The target was a transcription regulator PadR N-terminal domain-containing protein from unclassified Gemmatimonadota.

Target sequence: MGRGPRQRRQWFEAGDMKYVILRLLRDKPMHGYEVMKALEEHTHGCYKPSPGTVYPTLQWLEDEGLVQASEVEGKKVYAITEDGRKFLEEHKTTVEDIFDRVAETINRFVGEPMPEVNRAVGRLVGQAYRTAWKLGDDEGKKRKIAEVLDRATAEVAGLAP

Starting minibinder: MSEIIKRYKKAIEELKEKYPDDPSLRFNADILLDLAYNVEDGDIEIEDSIEWYEDAIEDAEEQGVNPALIELAKERLEDLKRAVQ

Computed backbone of the complex, before any changes:
Amino acid sequence: MGRGPRQRRQWFEAGDMKYVILRLLRDKPMHGYEVMKALEEHTHGCYKPSPGTVYPTLQWLEDEGLVQASEVEGKKVYAITEDGRKFLEEHKTTVEDIFDRVAETINRFVGEPMPEVNRAVGRLVGQAYRTAWKLGDDEGKKRKIAEVLDRATAEVAGLAP
Amino acid sequence: MSEIIKRYKKAIEELKEKYPDDPSLRFNADILLDLAYNVEDGDIEIEDSIEWYEDAIEDAEEQGVNPALIELAKERLEDLKRAVQ
């Protein structure tokens, strides 16, 4: 029930990660941990990236000259190179196919098997905004909304092992 | 936390110097340092950092990385876990 086989393998085929990461770096330079955060954000939290997948891929991209690493304030930053941009353009169809599959997987993950959960989340978000708007300048009670949401998150997490 | 990170960085750098011909040690050490810095900066939730650290340690163990690095990373992981509780 806990951390069994990694669900991350269901989202990407072998070799997909280099295209996804390079595409993310096209938008802006990133630290390795920012790439991991961006992967999670782009899949709305449905995909949990692993350092064992992301960092070796970044190293491969650097070795191929598609990204360039530099050090900023003691931390390594990766930026796409002109060769990296050319690589993305040359493989545009492959990149598009990967992102189409990711979008389909997200829809299946949060769509059909969880329609009741999706509706509940929508109600929660809508109510949180409406209540916060009515509170105006009462920052103390707005923080209370965040505390309620944090507790709900913990309770949901507790339903899994 | 910054003093803890300084000691951790120093220990990792000393280990890399002790085994200069070990590329898997260097690679995994750099990963573990990168993950440690993000918590110091407050950019990542500490629970996410714990999960990423656990994964990084598991991957390093599977690669057969020098046990000294693994032990150091596990000490860091325990520090992170204590900070949550």

Nothing here was measured: the structures were predicted, and every statement about binding was inferred from them.

The first candidate carried two mutations in the binder's second helix, tyrosine 37 to phenylalanine and aspartate 41 to glutamine. It was inferior to the starting design by the score. Tyr37 had packed against the target's Lys75, and Asp41 had formed a salt bridge with it. The candidate could not be placed reliably on the target, but a neutral glutamine could not have kept that charge pairing.

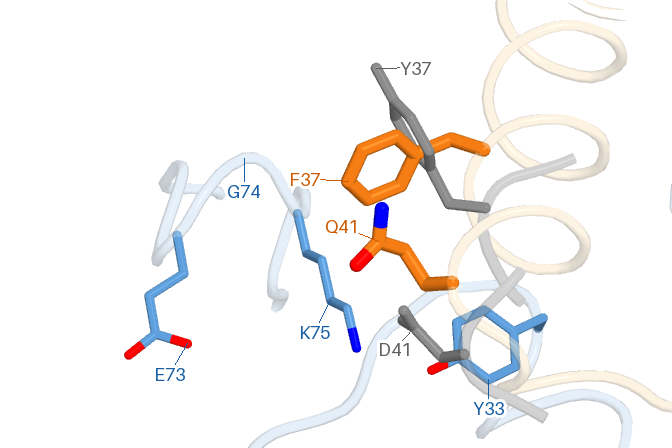
Tyrosine 37 to phenylalanine and aspartate 41 to glutamine near the target's Gly74 and Lys75, with old side chains gray, new ones orange and target residues blue. Here and below, any dashes link polar atoms that lie close in one sampled model; the discussion ignores those that don't recur across predictions.

Mutating arginine 7 to lysine and tryptophan 52 to tyrosine reduced predicted binding. Arg7, in the first helix, had no consistent contact, whereas Trp52, in the third, had rested on the target's Tyr33 and Met36. The new pose was uncertain, though a smaller ring might have covered that patch less fully.

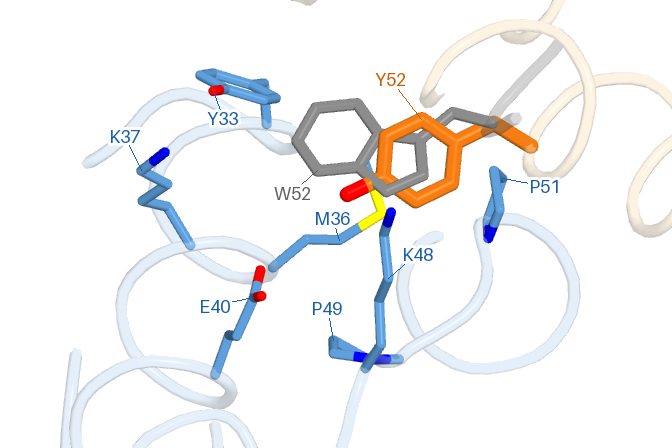
Tryptophan 52 to tyrosine beside the target's Tyr33, Met36 and Pro51.

With aspartate 43 to glutamate and glutamate 51 to histidine, predicted binding was greatly reduced. Asp43, in a binder loop, had hydrogen-bonded to the target's Tyr33, and Glu51, in the third helix, had grazed the target's Lys48. Histidine removed a negative charge near that lysine, but no dependable pose showed whether this mattered.

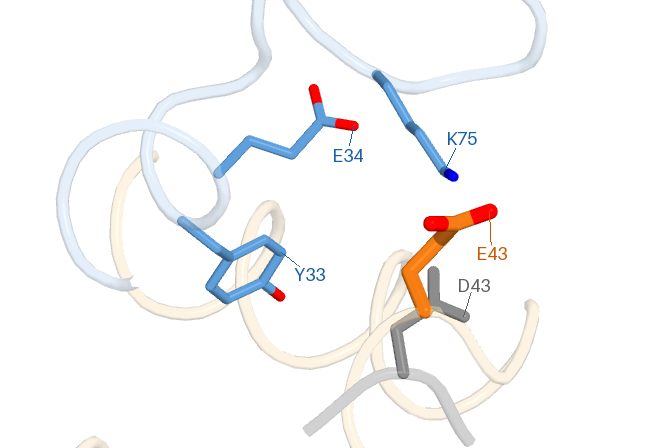
Aspartate 43 to glutamate near the target's Tyr33 and Lys75.

A candidate combining tyrosine 37 to tryptophan with alanine 56 to glutamate was far inferior by the score, and its placement was unresolved. Tyr37 had lain against the target's Lys75, and Ala56, in the third helix, against the target's Pro51. A charged group may have been a poor neighbor for the nonpolar proline ring.

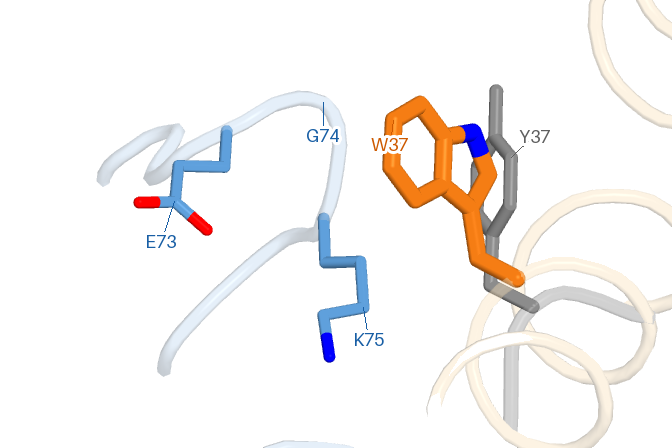
Tryptophan in place of tyrosine 37, by the target's Glu73, Gly74 and Lys75.

Aspartate 34 to glutamine, alanine 56 to glutamate and glutamate 58 to aspartate together reduced predicted binding sharply. From the second helix, Asp34 had hydrogen-bonded to the target's Tyr55 and the backbone of its Tyr33, while Glu58 had no stable partner. The new contacts were unknown, so either disturbing those bonds or again putting a charge by the target's Pro51 could have been responsible.

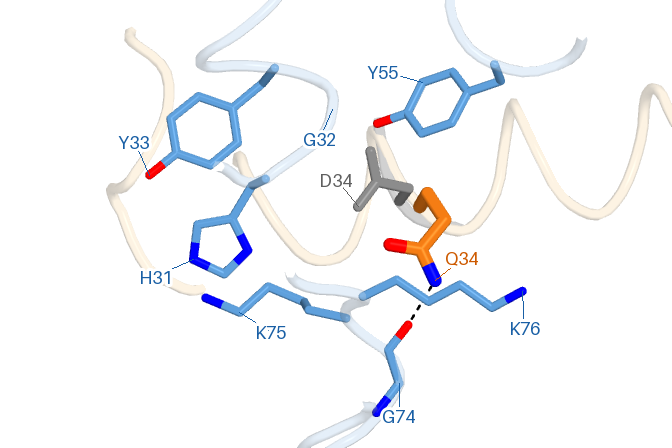
Aspartate 34 to glutamine among the target's Tyr33, Tyr55 and Lys76.

Another candidate took aspartate 34 to glutamate, tyrosine 37 to aspartate and tryptophan 52 to tyrosine. It was much inferior by the score and lacked a trustworthy pose. The mutations lengthened a hydrogen-bonding side chain, removed a ring from the target's Lys75 and shrank the ring on its Tyr33 and Met36. Their effects could not be separated.

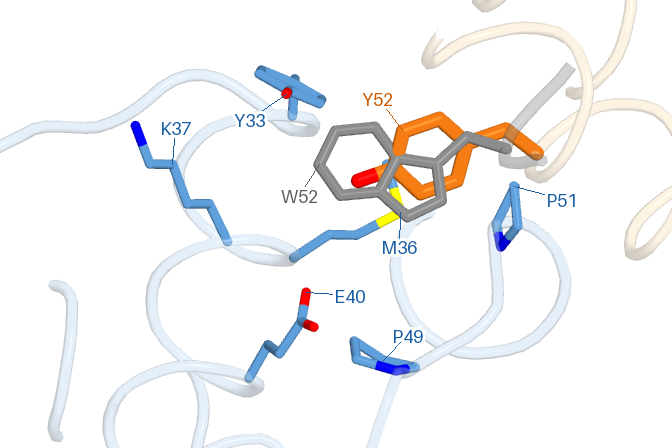
Tryptophan 52 to tyrosine facing the target's Tyr33, Met36 and Lys37.

Phenylalanine 27 to leucine with asparagine 38 to lysine greatly reduced predicted binding. In the second helix, Phe27 had packed on the target's Tyr55, Pro56 and Gln59, and Asn38 on its Tyr33. No reliable pose emerged, but the new lysine may have brought a positive charge too near the target's Lys75.

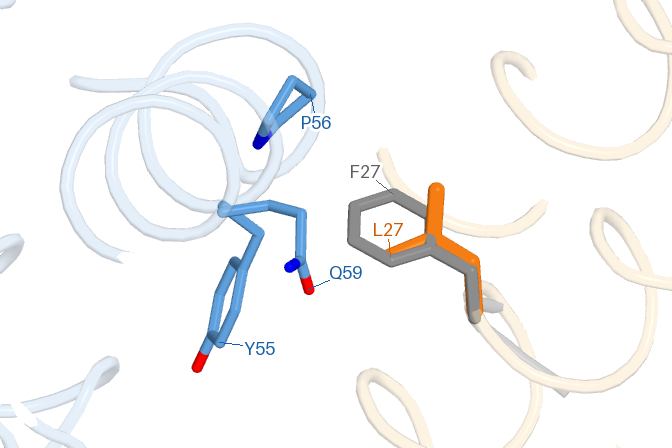
Phenylalanine 27 to leucine by the target's Tyr55, Pro56 and Gln59, with the candidate overlaid on the earlier pose.

When aspartate 41 went to asparagine and aspartate 55 to glutamate, predicted binding was reduced and the pose was uncertain. Asp55, in the third helix, had only brushed the target's Pro49, Ser50 and Pro51. Neutralizing Asp41, the salt-bridge partner of the target's Lys75, was again a plausible cost.

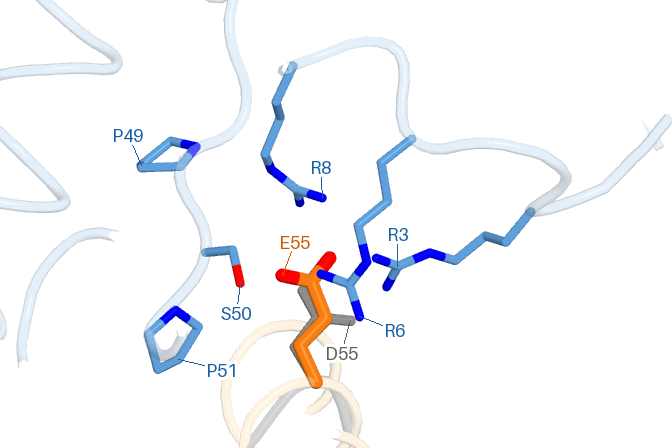
Aspartate 55 to glutamate near the target's Pro49, Ser50 and Pro51, with the candidate overlaid on the earlier pose.

The pairing of isoleucine 31 to serine and aspartate 34 to tyrosine was far inferior by the score. Both original residues, a turn apart in the second helix, had packed on the target's Tyr55. The candidate could not be positioned with confidence, but serine offered little nonpolar surface, and tyrosine replaced a compact hydrogen-bond acceptor with a bulky ring.

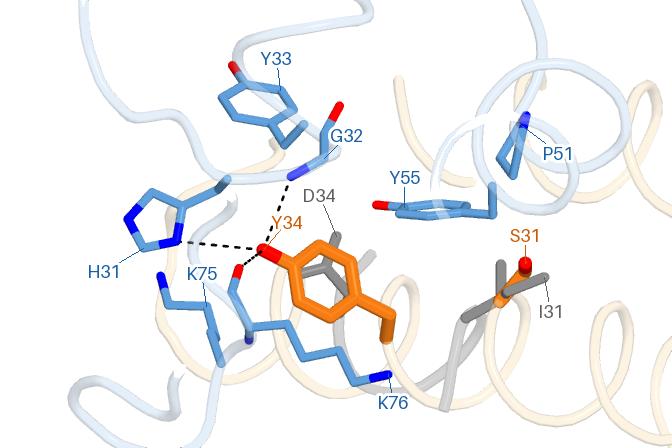
Isoleucine 31 to serine and aspartate 34 to tyrosine around the target's Tyr33, Pro51 and Tyr55.

Asparagine 38 to glutamine, glutamate 51 to aspartate and glutamate 54 to aspartate reduced predicted binding. Asn38 had touched the target's Tyr33, Glu51 had just reached its Lys48, and Glu54 had no lasting contact. Each mutation changed length while keeping the functional group, and with the pose unresolved, the contacts offered no explanation.

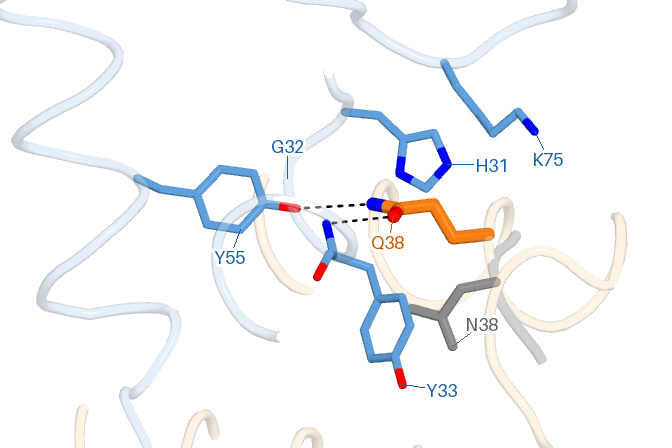
Asparagine 38 to glutamine near the target's His31, Tyr33 and Lys75.

Glutamate 51 to proline plus glutamate 58 to phenylalanine gave a candidate much inferior by the score. Neither glutamate had made firm contact, and the new pose was unreliable. Proline lacks a backbone amide hydrogen and may have distorted the third helix right beside Trp52, besides removing the charge near the target's Lys48.

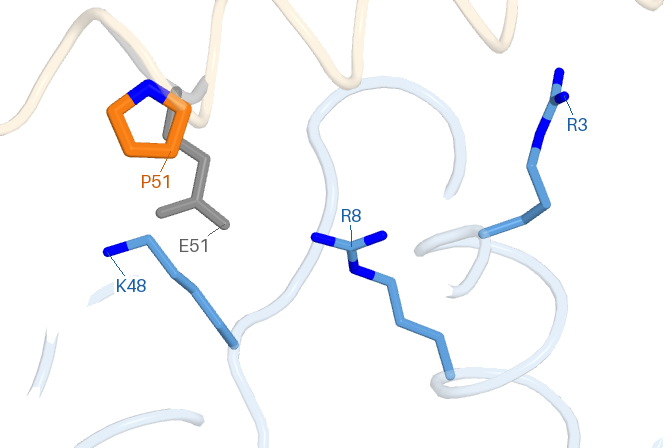
Glutamate 51 to proline near the target's Arg3, Arg8 and Lys48.

Mutating tyrosine 37 to asparagine and asparagine 38 to histidine improved predicted binding. Asn37 kept the contact with the target's Lys75, and both packed on Gly74 and hydrogen-bonded to its backbone, a job that suits a short amide. His38 extended the old contact with the target's Tyr33 to His31 and Lys75. Nearby, the binder's Asp43 gained packing on the target's Tyr33 and a salt bridge to Lys75. The binder's Asp34 switched its backbone hydrogen bond from the target's Tyr33 to Lys76, and Leu35 lost its packing on the target's Tyr55. The closer fit around Lys75 probably helped, though neither mutation was tried alone. Both were carried forward in the best design so far.

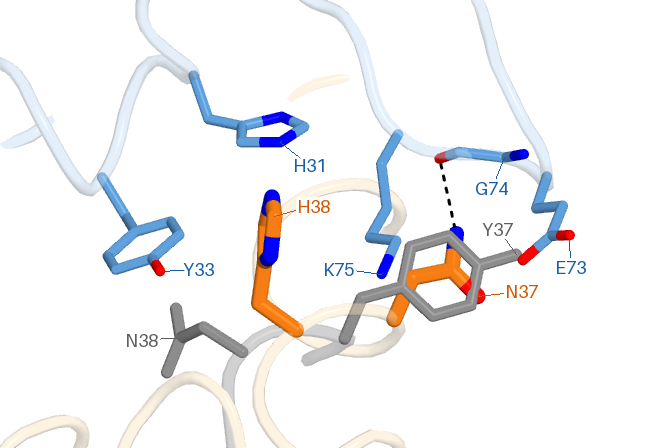
Tyrosine 37 to asparagine and asparagine 38 to histidine beside the target's His31, Tyr33, Gly74 and Lys75.

Onto that design went arginine 7 to lysine, phenylalanine 27 to methionine and alanine 56 to leucine. The candidate was superior by the score. Lys7 still had no regular contact. Met27 held the target's Pro56 and Gln59 but left Tyr55, and Leu56 only skimmed the target's Ser50, Pro51 and Gly52, where alanine had packed on Pro51. The binder's Ile31 gained packing on that proline, while Asp59 lost its hydrogen bond and packing with the target's Gly52. Flexible methionine may have let the helix settle differently, but the contacts did not clearly explain the gain. All three mutations joined the best design so far.

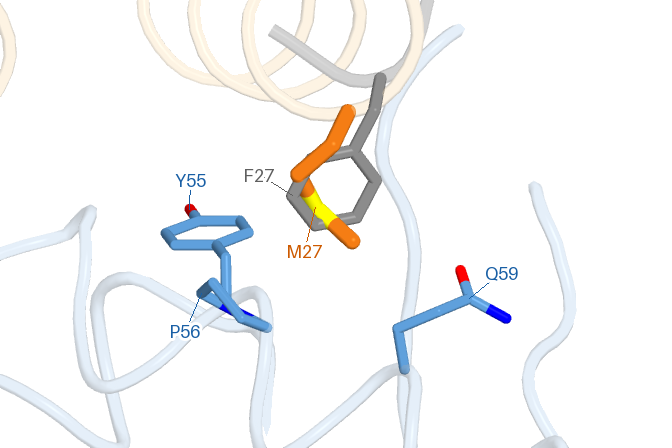
Phenylalanine 27 to methionine by the target's Tyr55, Pro56 and Gln59.

Isoleucine 31 to leucine, glutamate 51 to asparagine and glutamine 63 to asparagine greatly reduced predicted binding relative to that design. Leu31 kept the target's Pro51 but lost Tyr55, suggesting that side-chain shape mattered. Neutral Asn51 gave up the salt bridge that Glu51 by then made with the target's Lys48, and position 63 stayed out of contact. Packing was also lost between Met27 and the target's Gln59, and between Asp34 and the target's Tyr55.

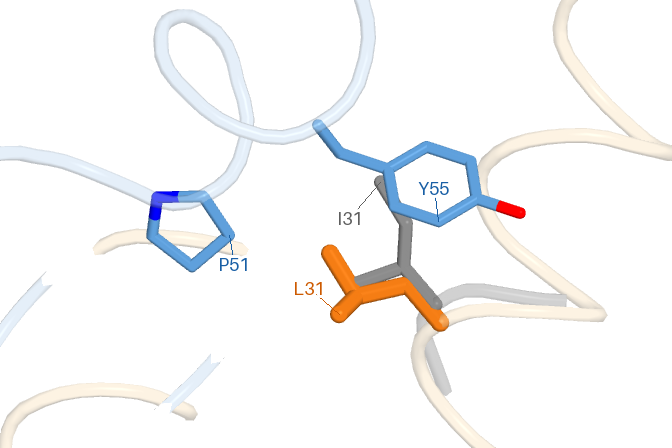
Isoleucine 31 to leucine next to the target's Pro51 and Tyr55.

Aspartate 43 to glutamate with glutamine 63 to glutamate left predicted binding essentially unchanged, and neither was kept. Glu43 preserved the packing on the target's Tyr33 and the salt bridge to Lys75, while Glu63 found no steady partner. Either acid seemed to fit the loop, hinting that the earlier drop with Glu43 came from the accompanying His51, although the surrounding design differed.

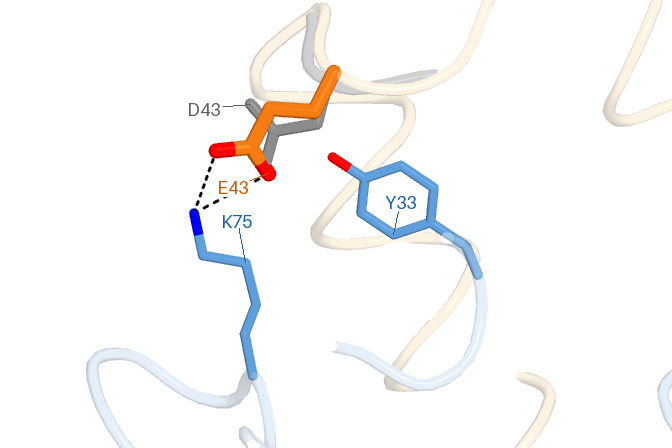
Aspartate 43 to glutamate with the target's Tyr33 and Lys75.

The candidate with isoleucine 31 to phenylalanine and tryptophan 52 to leucine was far inferior by the score. Phe31 kept the target's Tyr55 but traded Pro51 for Pro56. In the best design so far, Trp52 spanned the target's Tyr33, Met36, Lys37 and Pro51, whereas leucine reached only the first two. Met27 and Asp34 again lost packing on the target's Gln59 and Tyr55, respectively. New contacts from Glu51 and Asp55 to the target's Lys48, including a salt bridge from Asp55, evidently did not compensate.

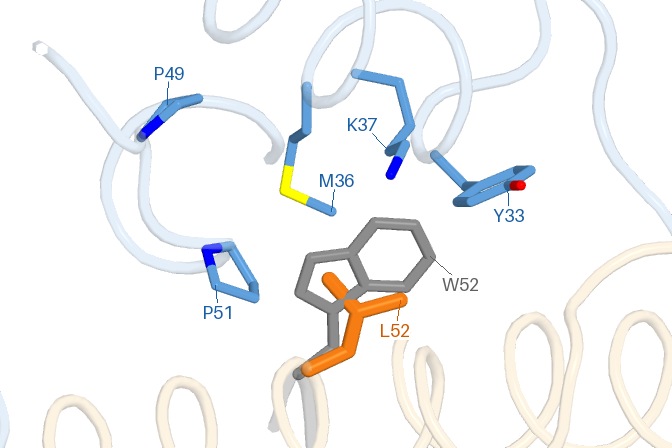
Tryptophan 52 to leucine against the target's Tyr33, Met36, Lys37 and Pro51.

Methionine 27 to glutamate, combined with tryptophan 52 to leucine, also reduced predicted binding steeply. Glu27 kept the target's Pro56 but lost Gln59, and Leu52 fell short of the target's Lys37. Although Glu51 gained packing on the target's Lys48, Ile31 slipped off its Pro51, and His38 and Asp43 off its Tyr33. The large tryptophan ring may have supported this neighboring packing.

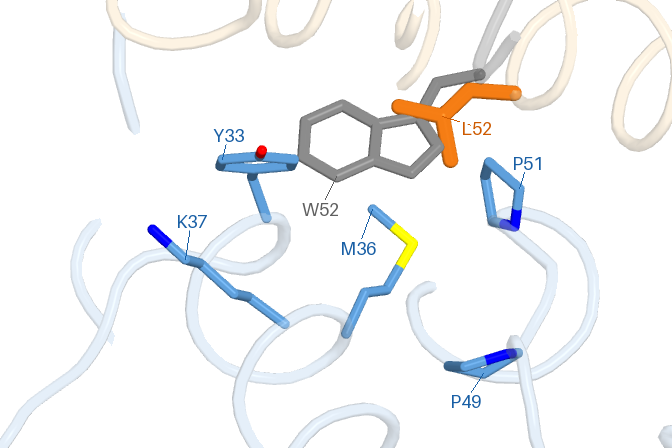
Leucine replacing tryptophan 52, by the target's Tyr33, Met36, Lys37 and Pro51.

With leucine 35 to phenylalanine and asparagine 37 to glutamine, both in the second helix, the candidate was inferior by the score. Phe35 packed on the target's Met36, Pro51 and Tyr55, which leucine had only grazed, and Glu58 and Asp59 gained salt bridges to the target's Arg6. However, Gln37 kept only the packing on the target's Lys75, losing the hydrogen bond to Gly74. Ile31 and Asp34 also lost packing on the target's Pro51 and Tyr55, respectively. The longer amide may have been misaligned, or the new ring may have displaced its neighbors.

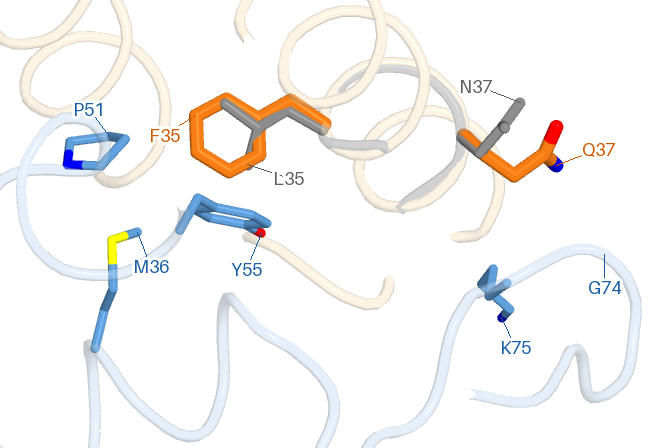
Leucine 35 to phenylalanine and asparagine 37 to glutamine near the target's Pro51, Tyr55 and Gly74, with the old binder overlaid on the new pose.

The best design overall carried Lys7, Met27, Asn37, His38 and Leu56. It was far superior to the start by the score, and its interface was predicted with confidence.

Final sequence: MSEIIKKYKKAIEELKEKYPDDPSLRMNADILLDLANHVEDGDIEIEDSIEWYEDLIEDAEEQGVNPALIELAKERLEDLKRAVQ

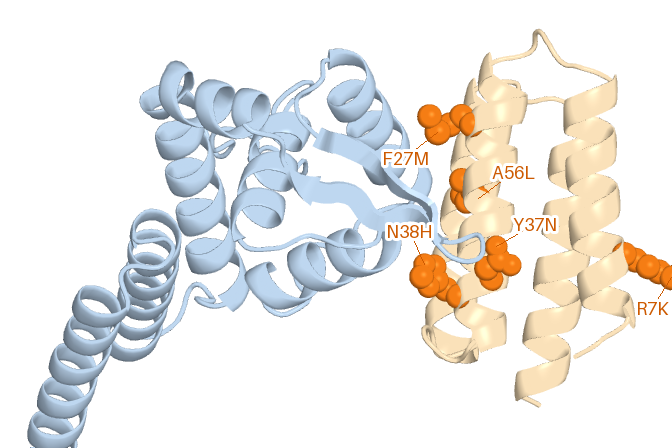
The final complex, with the target pale blue, the binder pale orange and side chains differing from the start shown as orange spheres.

Taken together, the predictions favored nonpolar side chains against the target's helices: tryptophan at binder position 52 over Tyr33, Met36, Lys37 and Pro51, isoleucine at 31 on Pro51 and Tyr55, and methionine at 27 on Pro56 and Gln59. Around the target's Gly74, Lys75 and Lys76, they favored a polar cluster. There, Asp34 and Asn37 hydrogen-bonded to the target's backbone, His38 packed on its His31, Tyr33 and Lys75, and Asp41 and either acid at 43 paired with Lys75. Glutamate at 51 suited the target's Lys48.

The predictions disfavored shrinking Trp52, replacing Ile31, Asp34 or Glu51, neutralizing Asp41, lengthening Asn37, and putting glutamate at 27 or 56. Because every candidate carried several mutations, these preferences were inferred from combinations and remained tentative for any single position.